A nanobody against the helices of dihydroneopterin aldolase

The starting design was a nanobody modelled against a largely helical face of 7,8-dihydroneopterin aldolase from Legionellales. These structures and binding outcomes were estimated by computation, and none was measured.

Target sequence: MDTLHIKALNVSTKIGVYAWEQRINQQLLIDISIETDISACEDDLSKTIDYAALCETVTHFVEANSFQLIETVANEVAQLIQQQFKVAQITVAVSKPHAVKNAGTIQVIVRR

Starting nanobody: EVQLVESGGGLVQAGGSLRLSCVASGIIISNRLQAWYRQPPGNERDWVATIYKDSPVYADSVKGRFTVSRDNAKNTLYLQMNSLEPEDTATYYCWDHPSRIWGQGTLVTVSS

The two are predicted to dock like this:
Amino acid sequence: MDTLHIKALNVSTKIGVYAWEQRINQQLLIDISIETDISACEDDLSKTIDYAALCETVTHFVEANSFQLIETVANEVAQLIQQQFKVAQITVAVSKPHAVKNAGTIQVIVRR
Amino acid sequence: EVQLVESGGGLVQAGGSLRLSCVASGIIISNRLQAWYRQPPGNERDWVATIYKDSPVYADSVKGRFTVSRDNAKNTLYLQMNSLEPEDTATYYCWDHPSRIWGQGTLVTVSS
């Protein structure tokens, strides 16, 4: 089983439980891993996942909404990709840099 | 070469319905990622929905009230808007990936 891996998709949204966080845009990094069969693509975009379209729709969705929890972002992005791109198995990781002063990043990972 | 033309906007009473159309030329819309956006007066352009093949996803503010569909025979993208509210007042645009072409927009005004 092969993997399509999108690393560090950069999105800007309102994220956090505090009122001040809901007044500013903060950067999130989204990693997406999709299990797929690469051997069947025949160098034809129509036979594989259009990762450019996938990145566009995830970006549109996340940037158009506000969120309190990165758990919610991860769940919603996973659902969106599975529904829109007909993906059976997906892992979505959402990182919030600078969420805790002495941690480099806080990351939530969902598998579906 | 690629052109998108929106139509169907107008004045409608709160609670009412409208159907917007986006006729494409220079491309075949099936199997593409396409989107609806809206720009409220004096505000930035907001994402409304995307459709990839026959799978739509929606912004939370319109989920359950708006429906995106395509008629591939007419090369047309639709936005069915039900239960309209004054906050839905905006110029509505269709958008296409990968051409990244915008239509010229159609104005929807929802009165109370």
């Amino acid at each position: 089983m092969d993997t399509l891996h999108i690393k560090a998709l950069n999105v800007s949204t309102k994220i956090g439980v505090y009122a001040w966080e809901q007044r500013i845009n903060q950067q999130l990094l989204i990693d997406i891993s999709i299990e797929t069969d690469i051997s069947a693509c025949e160098d034809d975009l129509s036979k594989t996942i259009d990762y450019a379209a996938l990145c566009e729709t995830v970006t549109h969705f996340v940037e158009a909404n506000s969120f309190q929890l990165i758990e919610t972002v991860a769940n919603e992005v996973a659902q969106l990709i599975q529904q829109q791109f007909k993906v059976a198995q997906i892992t979505v990781a959402v990182s919030k840099p600078h969420a805790v002063k002495n941690a480099g990043t806080i990351q939530v990972i969902v598998r579906r | 070469e690629v052109q998108l033309v929106e139509s169907g906007g107008g004045l409608v009473q709160a609670g009412g319905s409208l159907r917007l159309s986006c006729v494409a030329s220079g491309i075949i819309i099936s199997n593409r990622l396409q989107a609806w956006y809206r720009q409220p007066p004096g505000n930035e352009r907001d994402w409304v929905a995307t459709i990839y093949k026959d799978s739509p996803v929606y912004a939370d503010s319109v989920k359950g009230r708006f429906t995106v569909s395509r008629d591939n025979a007419k090369n047309t993208l639709y936005l069915q808007m039900n239960s309209l509210e004054p906050e839905d007042t905006a110029t509505y645009y269709c958008w296409d990936h990968p051409s990244r072409i915008w239509g010229q927009g159609t104005l929807v005004t929802v009165s109370s």

Numbering runs sequentially along each chain rather than by an antibody scheme. The binder's CDR2 lay around target Gln84, while its CDR3 and Leu33 of CDR1 met target Ala53 and Glu56. Framework residues Tyr37 and Trp47 rested against target His60. Each round made substitutions in the best binder so far, called the parent.

Round 1 made Y52L/Y58P in CDR2 and was predicted to give a much poorer binder, with no reliable placement on the target. Binder Tyr52 had lain against target Asp50, Ala53, Gln84 and Phe85, whereas Tyr58 had no steady contact. Leucine may have covered too little surface, or proline distorted the backbone.

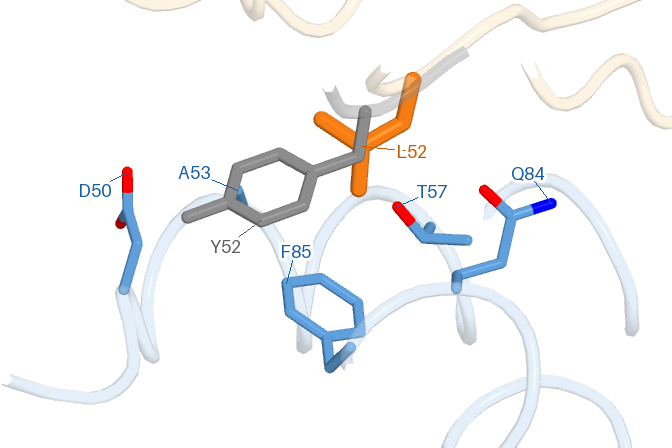
Y52L near target Asp50, Ala53, Gln84 and Phe85, with the old side chain gray, the new one orange and target residues blue. Each close-up shows one of several predicted models, with close polar atoms joined by dashes; only those that persist from model to model count as bonds in the text.

The Y58R/R100S variant of round 2 was predicted to be far less able to bind, and its position was uncertain. Serine could not reproduce the salt bridge from CDR3 Arg100 to target Glu56, a plausible cost, although the new arginine outside the contact surface may also have mattered.

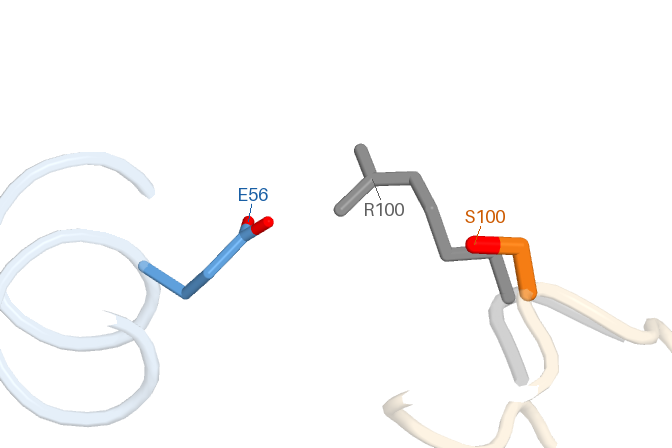
R100S near target Glu56, laid onto the parent's pose.

In round 3, the model indicated that S55I/V57N greatly weakened the interface, leaving no dependable pose. In CDR2, Ser55 had hydrogen-bonded to target Gln84 and Lys86, and Val57 had touched target Leu80 and Gln84. Polar asparagine was probably a poor neighbour for that leucine, while isoleucine gave up a hydroxyl.

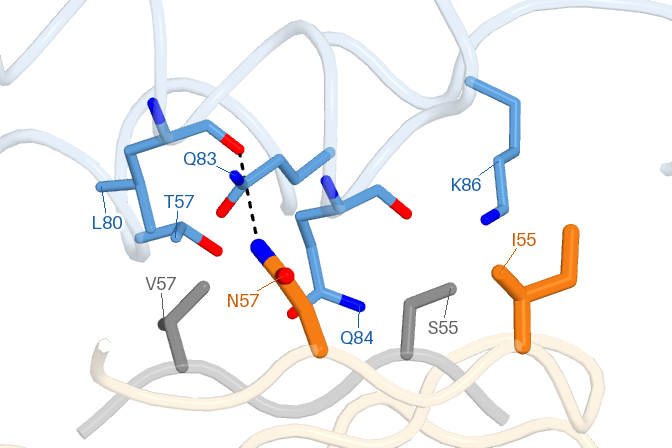
S55I/V57N near target Leu80, Gln84 and Lys86.

The N31G/S55G change of round 4 was expected to hurt binding badly, and no convincing complex emerged. Asn31 in CDR1 had no regular partner, but removing the Ser55 side chain took away a bond to target Lys86. Two glycines may also have loosened the loops.

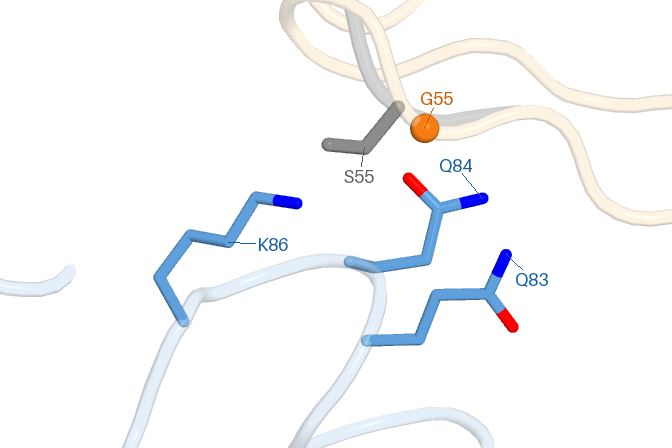
S55G near target Gln83, Gln84 and Lys86.

Round 5 assessed Y52F/H97Q, which was predicted to bind far less strongly than the parent and could not be placed with confidence. Phenylalanine kept the binder's ring but lacked its hydroxyl. Glutamine replaced the CDR3 histidine that had rested on target Ala52, Ala53 and Glu56. Either loss could have been responsible.

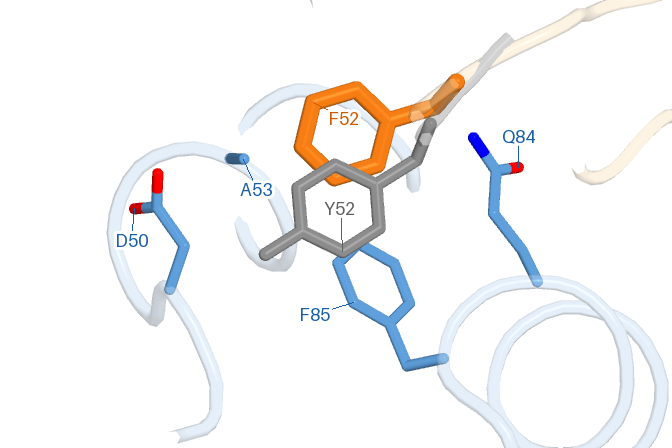
Y52F near target Asp50, Ala53, Gln84 and Phe85.

Y52K/R100Y, in round 6, left a much poorer binder by prediction, without a settled orientation. A flexible, charged lysine probably suited target Ala53 and Phe85 less well than a ring, and tyrosine offered no charge to target Glu56.

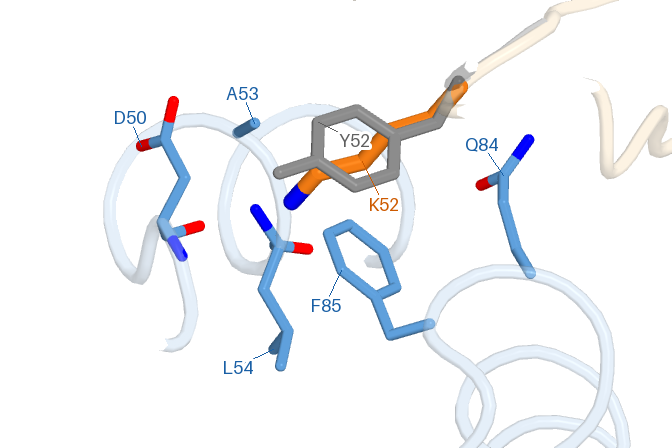
Y52K near target Asp50, Ala53, Gln84 and Phe85, laid onto the parent's pose.

The S55I/A59L variant of round 7 was predicted to be far better able to bind, and became the parent. In CDR2, Ile55 lost the bond to target Lys86 but kept the backbone hydrogen bond to Gln84 and added contact with Gln83. Leu59 reached target Ala64, where alanine had made no steady contact, plausibly extending the nonpolar interface.

Elsewhere, binder Trp47 gained a hydrogen bond to target His60, and the backbone of binder Asp60 gained one to target Asn65. Binder Val57 exchanged target Gln84 for Phe61, and Tyr52 lost touch with target Asp50. Since Ile55 was tolerated here, suspicion for round 3 shifted toward V57N.

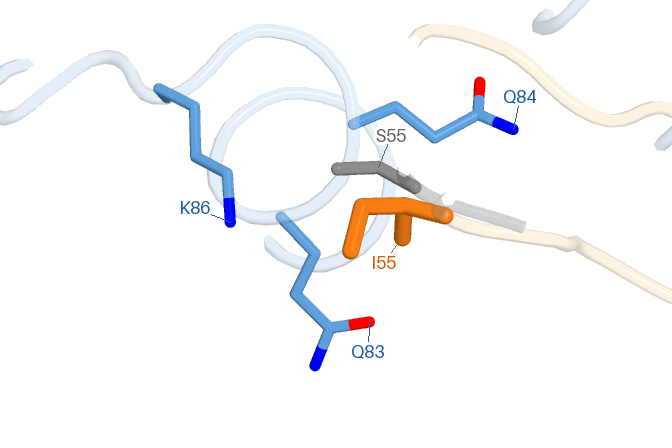
S55I near target Gln83, Gln84 and Lys86.

In round 8, L59A/R100D greatly weakened the modelled interface. Binder Ala59 only grazed target Ala64 and Asn65, and Asp100 held no lasting contact. The pair had shortened a nonpolar side chain and replaced a salt bridge with a charge likely to be repelled by target Glu56.

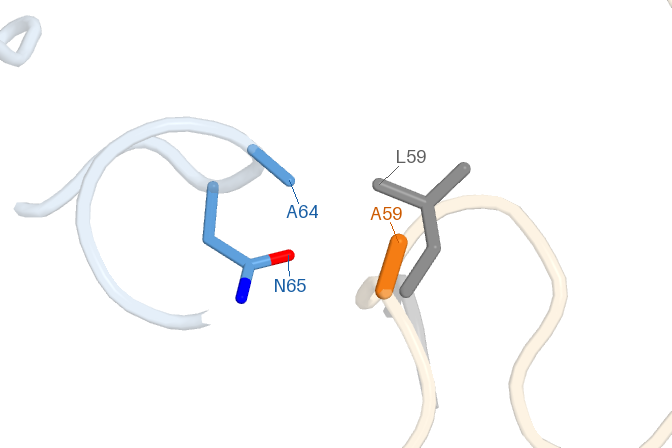
L59A near target Ala64 and Asn65.

The T50N/I55D change of round 9 was predicted to help binding and was carried into the new parent. In the preceding parent, CDR2 Thr50 had hydrogen-bonded only to target His60. Asn50, whose amide can both donate and accept, bonded to target Thr57, His60 and Gln84. Asp55 gave up target Gln83, kept its hold on Gln84 and formed a salt bridge with Lys86. Binder Leu33 also regained contact with target Glu56. Both new residues appeared to suit their polar surroundings, though their contributions were not separated.

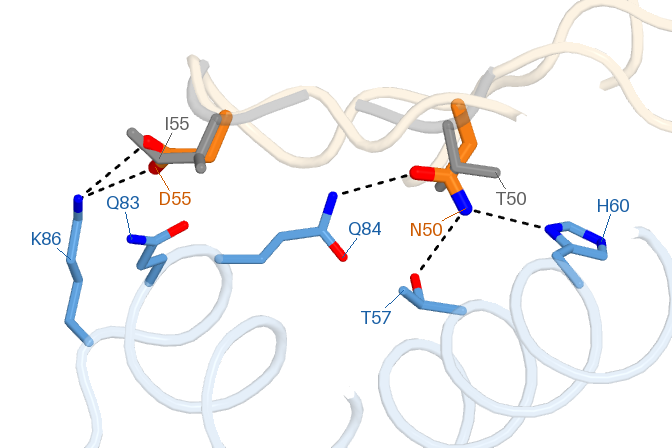
T50N/I55D near target Thr57, His60, Gln84 and Lys86.

Round 10 assessed Y52W/D55N, predicted to bind far less strongly than this parent, with no trustworthy pose. Tryptophan may have been too bulky for the space beside target Ala53 and Phe85, and neutral asparagine could not keep the salt bridge to target Lys86.

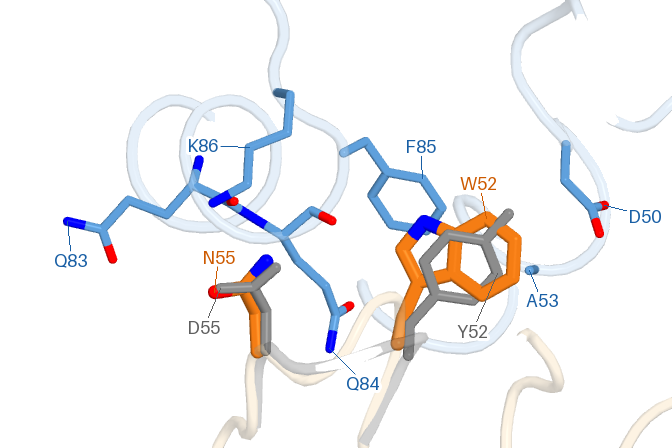
Y52W/D55N near target Ala53, Gln84, Phe85 and Lys86, laid onto the parent's pose.

N50R/Y52N, in round 11, was expected to leave a much poorer binder, and its placement was unresolved. A long arginine probably fitted badly where the compact Asn50 had linked target Thr57, His60 and Gln84, while the neighbouring substitution removed the aromatic ring.

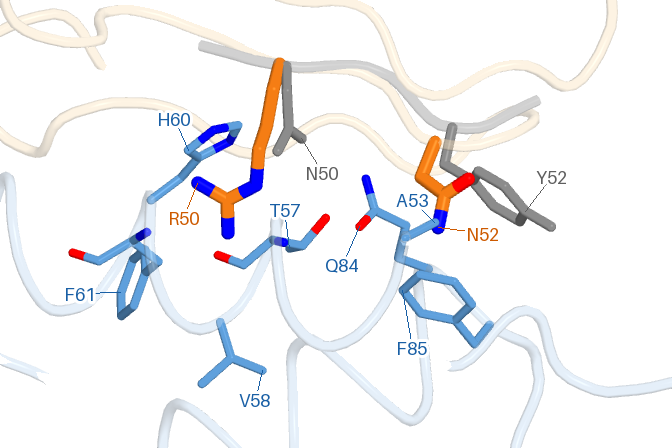
N50R/Y52N near target Thr57, His60, Gln84 and Phe85, laid onto the parent's pose.

The A35T/Y52F variant of round 12 was computed to be far less able to bind and found no clear seat. Ala35 in CDR1 had only brushed target His60, so branched threonine may have crowded that spot. The missing tyrosine hydroxyl was another candidate, although no hydrogen bond to the target had been assigned to it.

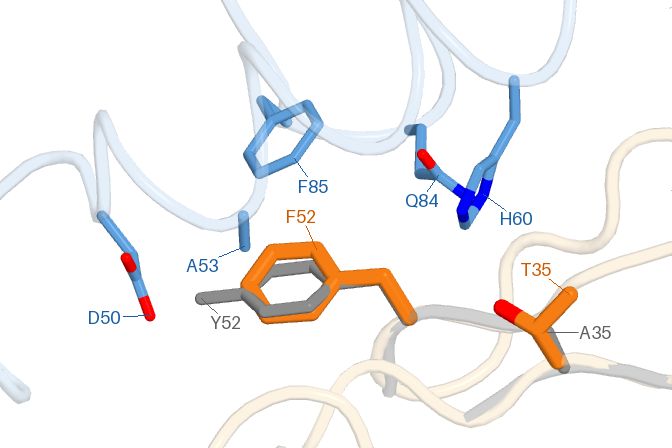
A35T/Y52F near target Asp50, Ala53, His60 and Phe85, laid onto the parent's pose.

In round 13, the model indicated that I51V/L59F sharply weakened the interface. Binder Val51, like the isoleucine before it, scarcely met target Gln84. Phe59 lost the leucine's contact with target Ala64 and merely skimmed Asn65, suggesting that the ring fitted poorly. Binder Tyr37 and His97 gained interactions with target His60 and the Ala53 backbone, respectively, but binder Leu33, Tyr52 and Asp55 lost contact with target Glu56, Ala53 and Gln84, in that order.

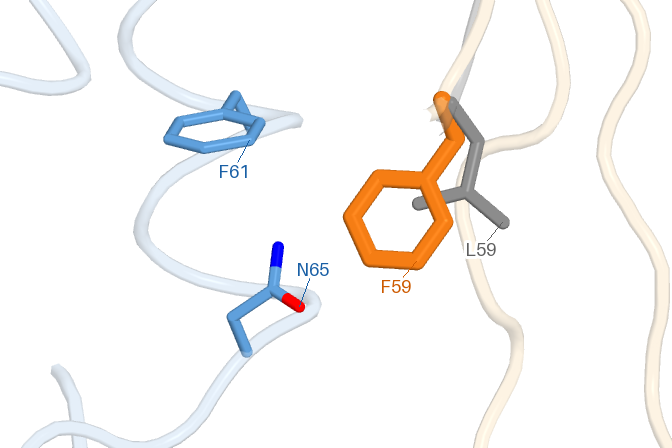
L59F near target Phe61 and Asn65, with the parent laid onto the new pose.

The Y52F/L59Y change of round 14 was predicted to hurt binding severely and yielded no credible arrangement. It again removed the binder's Tyr52 hydroxyl and put a ring where leucine had met target Ala64, so either earlier difficulty could have recurred.

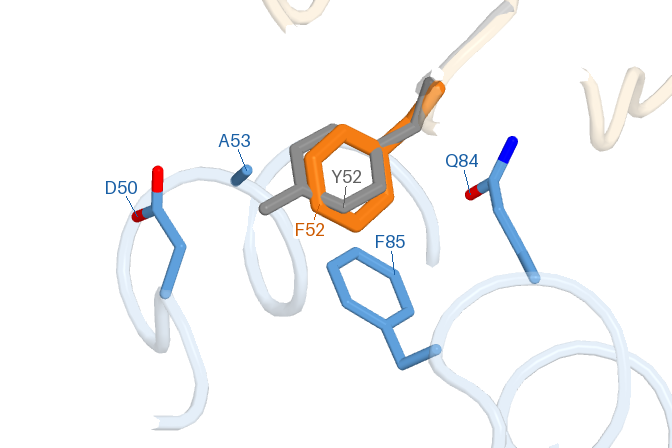
Y52F near target Asp50, Ala53, Gln84 and Phe85, laid onto the parent's pose.

Round 15 assessed Y52T/W95Q, expected to bind far less strongly than the parent, with its location left in doubt. Two broad aromatic surfaces gave way to smaller polar groups, probably reducing coverage around target Phe85 and at target His60, where CDR3 Trp95 had rested.

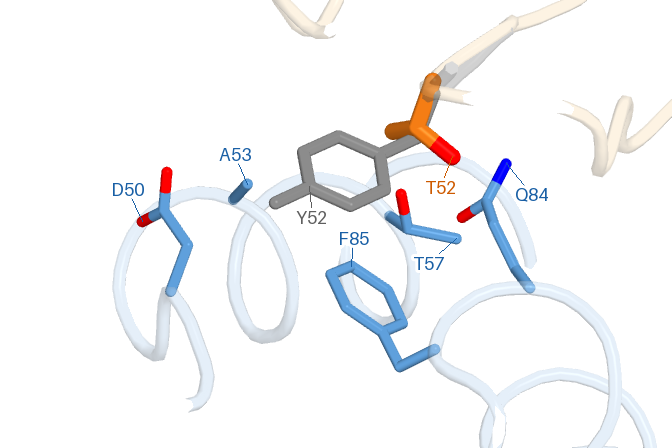
Y52T near target Asp50, Ala53, Gln84 and Phe85, laid onto the parent's pose.

N50H/D55S, in round 16, was predicted to leave a much poorer binder, sitting in a shifted pose. Binder His50 touched target Thr57 but retained only the hydrogen bond to Gln84. Ser55 also bonded to target Gln84 but lacked the salt bridge to Lys86. The shift took binder Asp60 away from the like-charged target Glu76, evidently without making up for these losses.

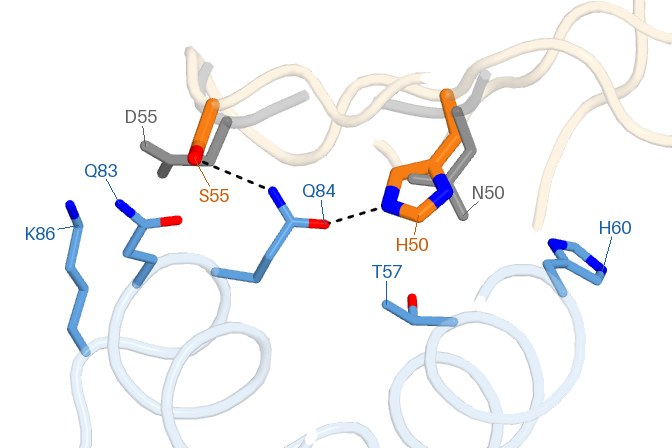
N50H/D55S near target Thr57, His60, Gln84 and Lys86.

The Q34L/D55G variant of round 17 was predicted to be far less able to bind, and no pose could be relied upon. Gln34 in CDR1 had no steady target contact, so contacts could not explain any effect of leucine there. Glycine removed the charge facing target Lys86 and may have made CDR2 too flexible.

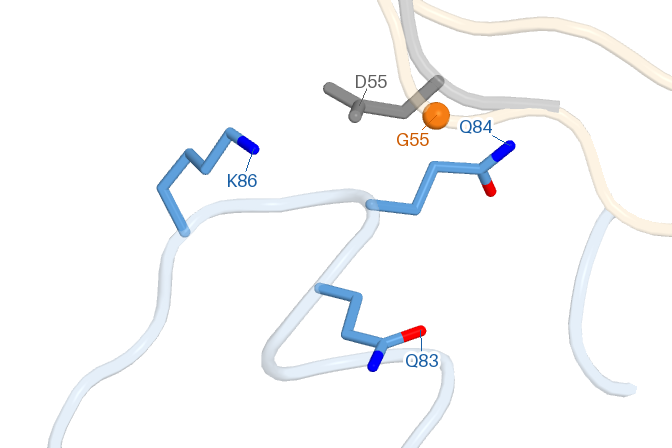
D55G near target Gln83, Gln84 and Lys86, laid onto the parent's pose.

The best design was therefore that of round 9, carrying T50N/S55D/A59L relative to the start. Its interface was modelled with confidence, and its predicted binding was far better than that of the starting nanobody.

Final nanobody: EVQLVESGGGLVQAGGSLRLSCVASGIIISNRLQAWYRQPPGNERDWVANIYKDDPVYLDSVKGRFTVSRDNAKNTLYLQMNSLEPEDTATYYCWDHPSRIWGQGTLVTVSS

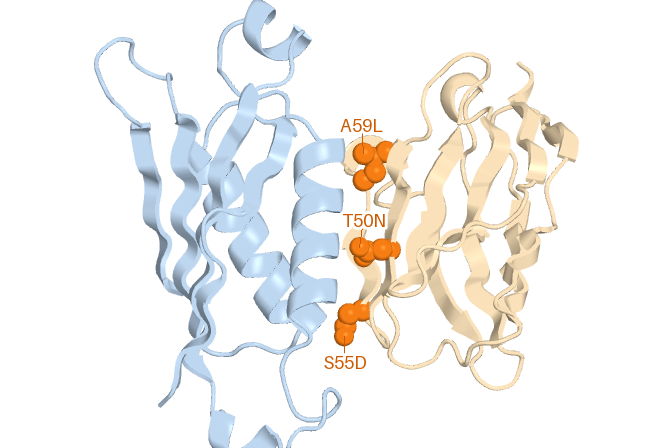
The final complex, with the target pale blue, the binder pale orange and side chains that differ from the start as orange spheres.

For this target, the predictions favored a compact amide at binder position 50, among target Thr57, His60 and Gln84, and an aliphatic leucine at 59, against target Ala64. At binder position 55 they favored aspartate facing target Lys86, with the backbone bonded to Gln84, although isoleucine was also accommodated. They supported keeping binder Tyr52 beside target Phe85, nonpolar Val57 near target Phe61 and Leu80, His97 over target Ala52 and Ala53, and Arg100 opposite target Glu56. Binder Tyr37, Trp47 and Trp95 supplied aromatic side chains around target His60.

The predictions argued against any tested replacement of binder Tyr52, even phenylalanine, and against glycine at 55, larger residues at 50, rings at 59 and loss of the positive charge at 100. Because every substitution came with a partner, these preferences remain inferences from pairs.